# Mutating a minibinder against a sulfur carrier protein

The target, the molybdopterin synthase sulfur carrier subunit from Actinomycetes: MADGTTTTTGTRTVLVRYFAAAAEAAGVEEEHLAATATLGELRDELVARYGAAMARVVANGSFLVDGVVRRDPATPIGAQVDVLPPFAGG

The starting design, a 91-residue minibinder: SERERLRRFREELIAALRVAKERARREGDEEAAELLEELEELLRGAPDLPERGVRIMQYFVEEIEERMREGRRILREGLRDAIKALRRIIQ

Co-folded model of the target and the binder:
């Protein structure tokens, strides 16, 4: 495990799924990423990875963290996150 | 049971979509009404939708309901996004 991926209890990867404009920005429908401690850190990692298109999506969209809609950047990251586009016609 | 709870919740979402569709028709927005009808039919045809799918659809339906409460038109692009999301979840 020398490539920057680690496995220990409960914090090593997060399954991220992307919907609609988020999937267009990411170029994939889902992937496993190194888990961040918080939603804000994950959001920032997604923007760094995928650029301005992703930045526009996450600025006004929503996240489901383990099946619950969350907006607070301090939210702890669990096992999975769904990235949803803004409804209002993003 | 969890499955029964999800089935009832799905039925509530279907009912909300029907209300939105009828409102779109009364306001003369036939394209929005057609998109809402498509979304309703897709959701009705997916009785075993997993909890993740029900939660994603809840997000879209709640946004639709909020716009209706504010007296605003339902955006067609948002409806197309919801349809795309549901089709992907069903597959």
């Amino acid at each position: 495990m020398a490539d920057g991926t680690t496995t220990t209890t409960g914090t090593r990867t997060v399954l991220v799924r992307y919907f609609a404009a988020a999937a267009e920005a990411a170029g994939v429908e889902e992937e496993h990423l190194a888990a961040t401690a918080t939603l804000g850190e994950l959001r920032d990692e997604l923007v760094a990875r995928y650029g301005a298109a992703m930045a526009r999506v996450v600025a006004n969209g929503s996240f489901l963290v383990d099946g619950v809609v969350r907006r607070d950047p301090a939210t702890p990251i669990g096992a999975q996150v769904d990235v949803l586009p803004p409804f209002a016609g993003g | 049971s969890e499955r029964e709870r999800l089935r009832r919740f799905r039925e509530e979402l279907i009912a909300a979509l029907r209300v939105a569709k009828e409102r779109a028709r009364r306001e003369g927005d036939e394209e929005a009404a057609e998109l809402l009808e498509e979304l309703e039919e897709l959701l009705r045809g997916a009785p075993d939708l997993p909890e993740r799918g029900v939660r994603i659809m809840q997000y879209f339906v709640e946004e639709i309901e909020e716009r209706m409460r504010e007296g605003r038109r339902i955006l067609r692009e948002g409806l197309r996004d919801a349809i795309k999301a549901l089709r992907r979840i069903i597959q």

The site included the target's strand residues Phe19 and Leu84, the loop residue Ala20, the acidic Glu24 and Glu29, and the C-terminal tail around Phe87. The binder met it with helices 3 and 4 and the loop between them.

All structures and binding effects were computed, not measured. Each trial mutated the parent sequence, meaning the best binder so far, and was compared with it.

## Trial 1: Phe60 to Tyr

Phe60, in binder helix 3, rested against the target's Phe87. With Tyr there, predicted binding stayed about the same. The ring still met Phe87, so the added hydroxyl seemed tolerated, although binder Arg88 lost its salt bridge to target Glu29. The parent sequence was kept.

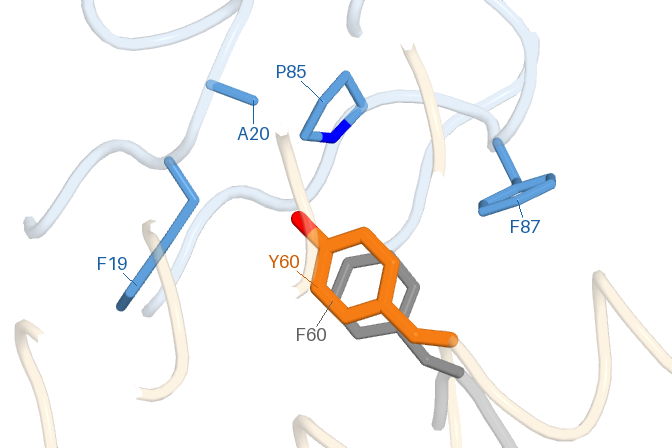
Phe60 to Tyr near target Pro85 and Phe87, with the old side chain gray, the new one orange and target residues blue. The close-ups each come from a single predicted structure, whose polar contacts are dashed; some don't hold up in repeat predictions, and the text doesn't count them.

## Trial 2: Leu75 to Val

Leu75, in the binder's connecting loop, touched target Ala88. Under this mutation, modelled binding was essentially unaffected. The shorter Val still reached Ala88, which probably explained the tie, and Leu stayed.

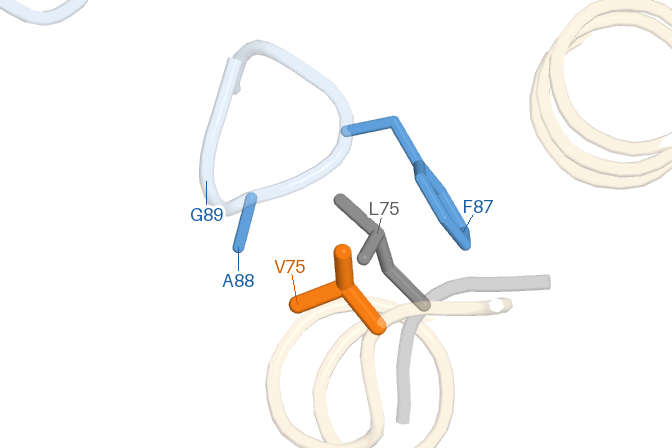
Leu75 to Val beside target Phe87, Ala88 and Gly89.

## Trial 3: Asp81 to Arg

Asp81, in binder helix 4, lay against target Ala20. Arg amounted to a large downgrade in predicted binding and was dropped. The complex could not be modelled reliably, leaving no new contacts to interpret. A long, positive side chain may have been a poor fit here.

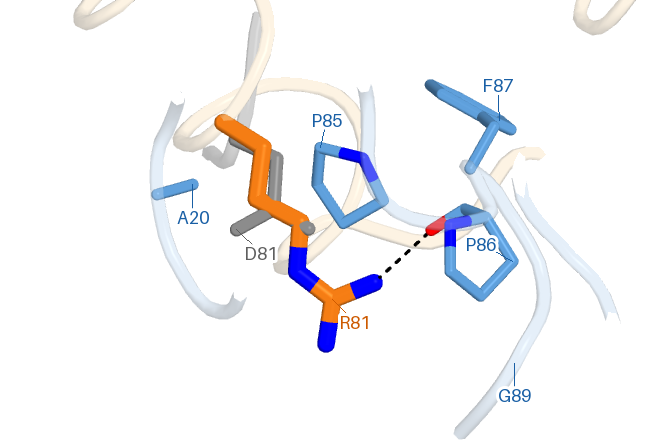
Asp81 to Arg with target Ala20, Pro85 and Phe87.

## Trial 4: Arg88 to Gln and Gln91 to Arg

Arg88, in binder helix 4, touched target Phe19, hydrogen-bonded to the backbone of Tyr18 and Glu29, and formed a salt bridge with Glu29. The binder's terminal Gln91 had no lasting contact. When both mutations were applied, binding was predicted to strengthen, and the pair entered the parent sequence.

Gln88 stayed against Phe19 and bonded to the target backbone at Tyr18 and Ala20, while Arg91 took over the salt bridge. An amide can both donate and accept hydrogen bonds, so this division of labor plausibly helped, but neither mutation was tested alone.

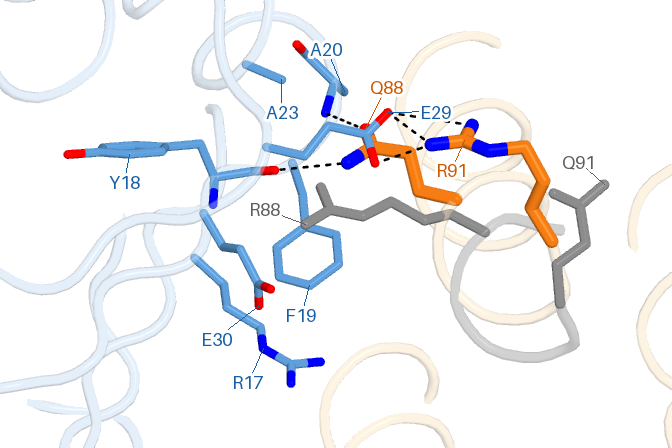
Arg88 to Gln and Gln91 to Arg near target Tyr18, Phe19, Ala20 and Glu29.

## Trial 5: Asp81 to Glu

Binder Asp81 now touched target Ala20 and Pro85. With Glu, computed binding was far better, and the mutation was carried forward. Glu81 kept those contacts and added a hydrogen bond to the backbone of Ala21, in a target helix. Its extra methylene probably brought the carboxylate within reach of the backbone NH. The gain came despite binder Tyr59 losing its bond to the Pro85 backbone.

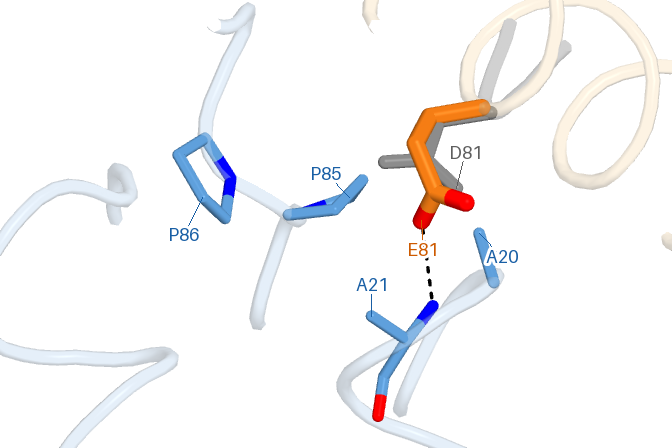
Asp81 to Glu beside target Ala20, Ala21 and Pro85.

## Trial 6: Arg72 to Gln

Arg72, in the binder's loop, had no persistent partner on the target. The mutation came out as neutral for predicted binding and was not kept. Gln72 found no partner either, suggesting a position outside the interface.

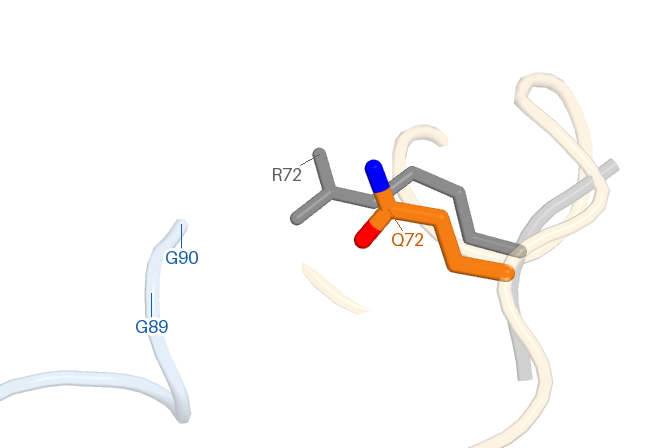
Arg72 to Gln with target Gly89 and Gly90.

## Trial 7: Gly78 to Ala and Glu81 to Gln

In binder helix 4, Gly78 grazed target Phe87, while Glu81 touched Ala20 and Pro85 and bonded to Ala21. With both replaced, binding was expected to weaken sharply, and the parent sequence stood.

Ala78 and Gln81 both met Phe87, and Gln81 kept the Ala21 bond but left Pro85. Binder Arg52, Arg55 and Leu79 lost their packing against target Arg17, Gly67 and Phe87, respectively. The added methyl may have crowded the tail, or the neutral amide may have bonded more weakly than a carboxylate.

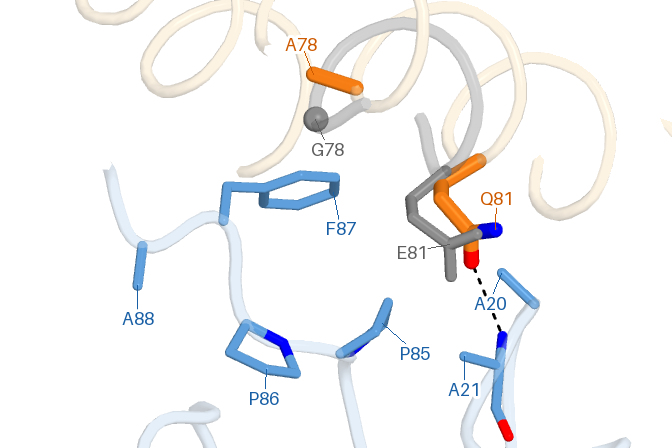
Gly78 to Ala and Glu81 to Gln near target Ala20, Ala21 and Phe87.

## Trial 8: Gly78 to Ile and Glu81 to Asp

The same binder residues were changed, Gly78 at the edge of target Phe87 and Glu81 at target Ala21. Under this pair, modelled binding was far worse, and neither was retained.

Ile78 lay against Phe87, which lost binder Ile64 and Arg67 but gained Tyr59. That Tyr also switched its hydrogen bond from target Ser62 to the Pro85 backbone. Asp81 no longer bonded to Ala21. Reversing trial 5 could have explained the decline by itself, so the effect of Ile remained uncertain.

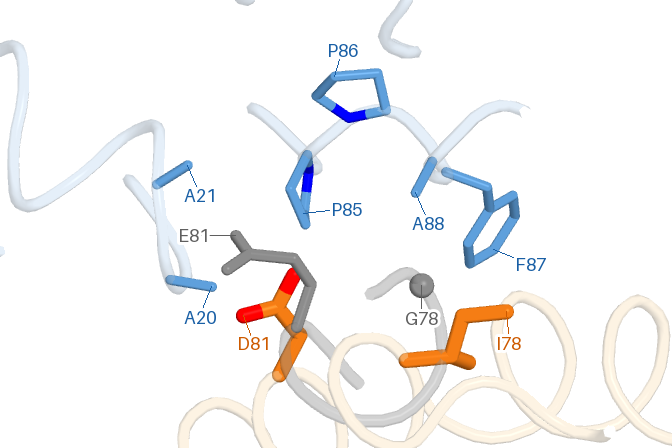
Gly78 to Ile and Glu81 to Asp near target Ala21, Pro85 and Phe87.

## Trial 9: Tyr59 to Glu and Gly78 to Leu

Tyr59, in binder helix 3, lay over target Ser62 and Leu84 and hydrogen-bonded to Ser62, while Gly78 skimmed target Phe87. The pair was a large predicted downgrade to binding and was discarded.

Glu59 touched target Val69 and Leu84 but not Ser62. Leu78 met Phe87, while binder Ile64, Arg67 and Leu79 lost it, and binder Glu81 sat near the like-charged target Glu24. Either the missing aromatic ring or the bulk at position 78 could have been responsible.

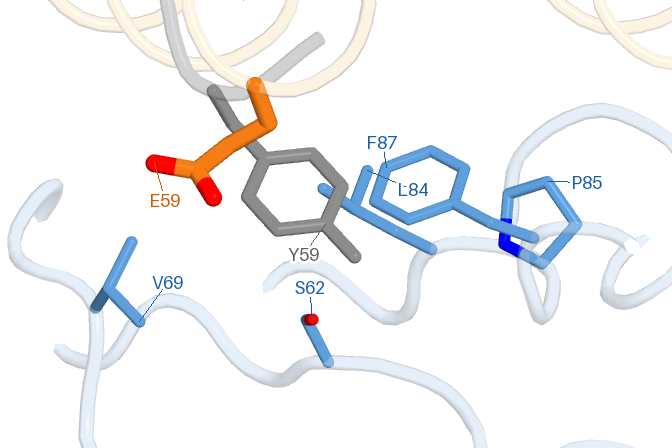
Tyr59 to Glu with target Ser62, Val69 and Leu84.

## Trial 10: Leu79 to Met and Arg91 to Lys

Leu79, in binder helix 4, touched target Phe87, and Arg91 paired with target Glu29. When both were mutated, predicted binding weakened greatly, so the parent sequence was kept. Met79 and Lys91 preserved those same interactions, and the contacts did not explain the loss.

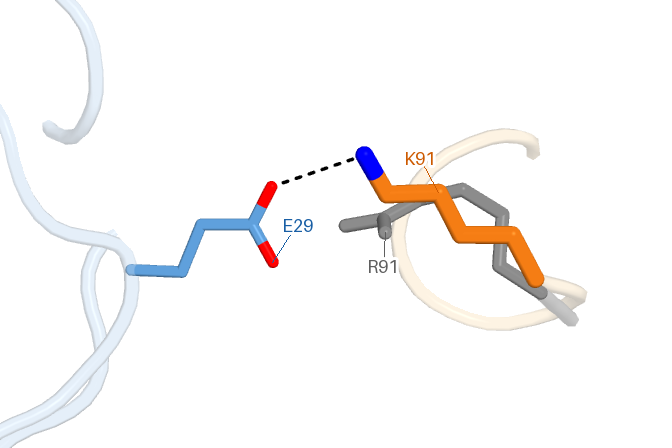
Arg91 to Lys beside target Glu29.

## Trial 11: Glu63 to His

Glu63, in binder helix 3, flanked target Phe87. With His, computed binding was far worse, and Glu stayed. His63 still touched Phe87, but binder Arg55 and Leu75 lost target Gly67 and Ala88, respectively. The rigid ring may have shifted how the binder sat.

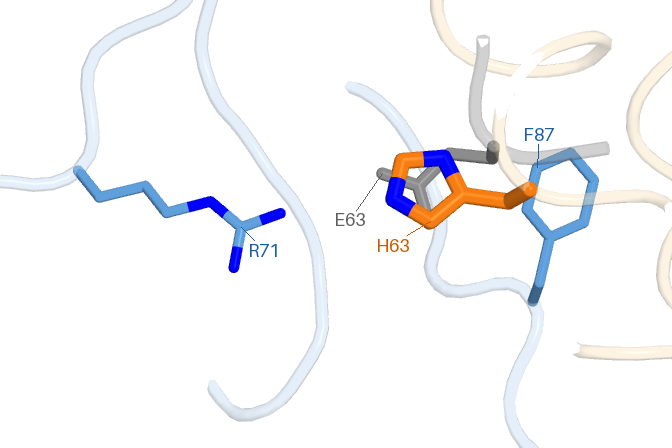
Glu63 to His near target Arg71 and Phe87.

## Trial 12: Gln58 to Glu

Gln58, in binder helix 3, made no consistent target contact. The mutation was roughly neutral for predicted binding and was left out. Glu58 also stayed clear of the target, so its charge probably mattered little.

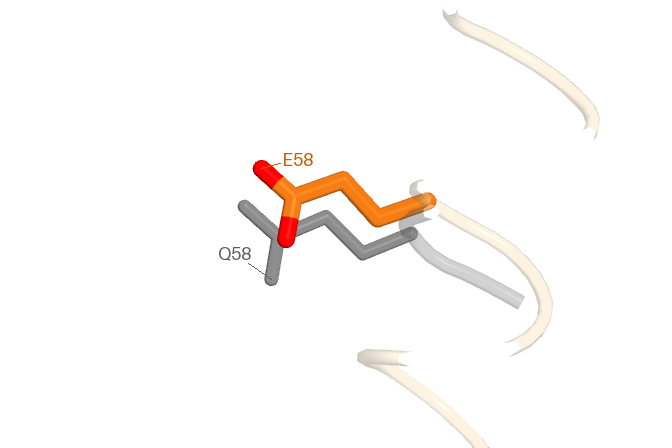
Gln58 to Glu, with no target residue close enough to be drawn.

## Trial 13: Glu63 to Gly

This mutation removed binder Glu63's side chain from beside target Phe87. When it was applied, binding was predicted to persist about unchanged, and the parent sequence stood.

Gly63 only brushed Phe87. Binder Tyr59 traded its hydrogen bond to target Ser62 for the Pro85 backbone, binder Arg55 left target Gly67, and binder Glu81 left Pro85 and neared target Glu24. Since the side chain appeared dispensable, the penalty for His more likely came from adding a ring than from losing an acid.

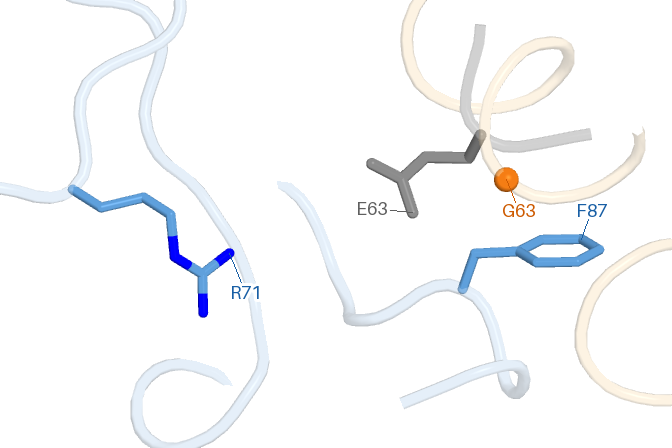
Glu63 to Gly near target Arg71 and Phe87.

## Trial 14: Leu75 to Pro

Binder Leu75 still rested on target Ala88. With Pro, modelled binding was better, and the mutation joined the parent sequence. Pro75 lay along target Phe87, Ala88 and Gly89, and its neighbor Ile74 gained contact with Phe87. Because Val had changed little, the likely cause was proline's ring holding the loop in a shape that suited the tail.

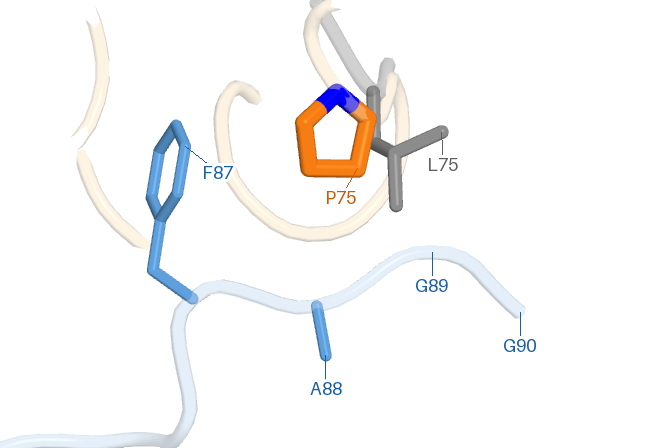
Leu75 to Pro beside target Phe87, Ala88 and Gly89.

## Trial 15: Phe60 to Tyr

Binder Phe60 by now touched target Pro85 as well as Phe87. Tyr registered as a downgrade in predicted binding and was rejected.

Tyr60 kept Phe87 but lost Pro85. Binder Arg55 lost its hold on target Gly67 and binder Glu63 its salt bridge to target Arg71, although binder Arg52 gained contact with target Gln80 and a salt bridge to Asp82. The hydroxyl tolerated in trial 1 perhaps had less room in this altered interface.

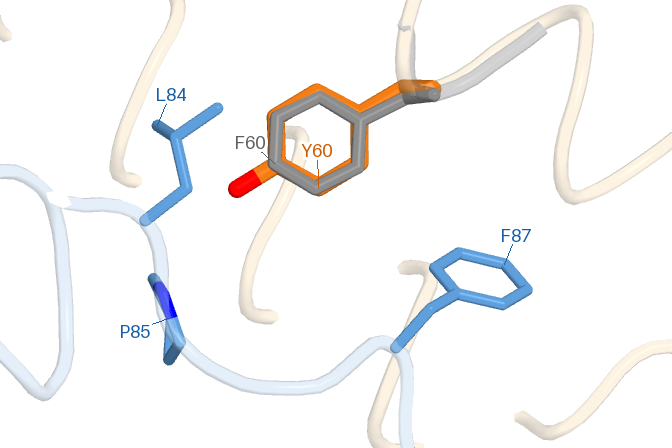
Phe60 to Tyr with target Leu84, Pro85 and Phe87.

## Trial 16: Glu77 to Pro

Glu77, early in binder helix 4, made glancing contact with target Ala88. With Pro applied, expected binding held about level, and Glu was kept. Pro77 had no stable target contact, but there was little to lose, and helices often accept proline near their start.

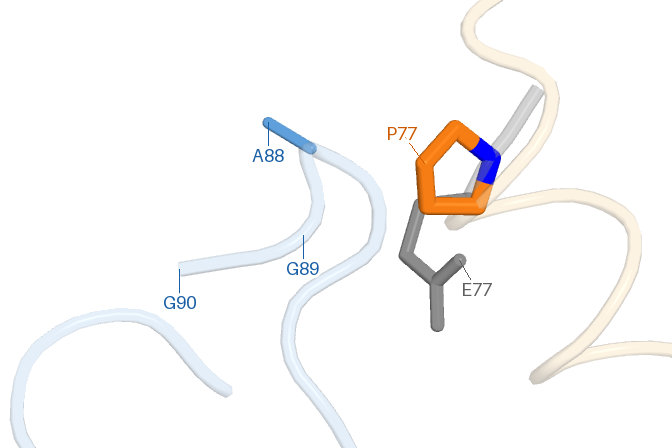
Glu77 to Pro with target Ala88, Gly89 and Gly90.

## The resulting design

The best design carried Leu75 to Pro, Asp81 to Glu, Arg88 to Gln and Gln91 to Arg. It was predicted to bind far better than the start, with a confidently modelled interface.

Its sequence: SERERLRRFREELIAALRVAKERARREGDEEAAELLEELEELLRGAPDLPERGVRIMQYFVEEIEERMREGRRIPREGLREAIKALRQIIR

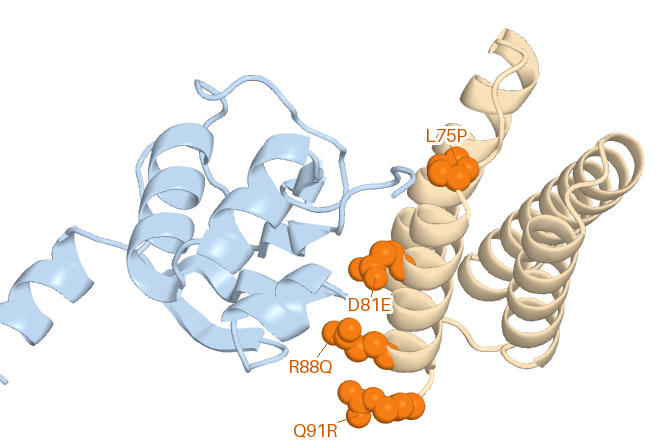
The final complex, with the target pale blue, the binder pale orange and side chains that differ from the start as orange spheres.

## What this target wants from a binder

The predictions favored enclosing target Phe87 with binder Phe60, Ile64, Arg67, Ile74 and Leu79, with Pro75 lining the tail. Binder Gly78 made a backbone hydrogen bond to target Ala88 in the final model. Every larger residue there fared far worse, though always alongside another mutation.

On the target's strands, the favored design placed hydrophobic Ile56, Ala85 and Ile89 against target Phe19, and aromatic Tyr59 over target Ser62 and Leu84. The clearest polar preference was binder Glu81, long enough to reach the target backbone at Ala21. Binder Gln88 and Arg91 were favored together, supplying an amide for the target backbone and a positive charge for Glu29.

The predictions argued against Arg or Asp at binder position 81, His at 63, Met79 combined with Lys91, and Tyr at 60 in the final interface.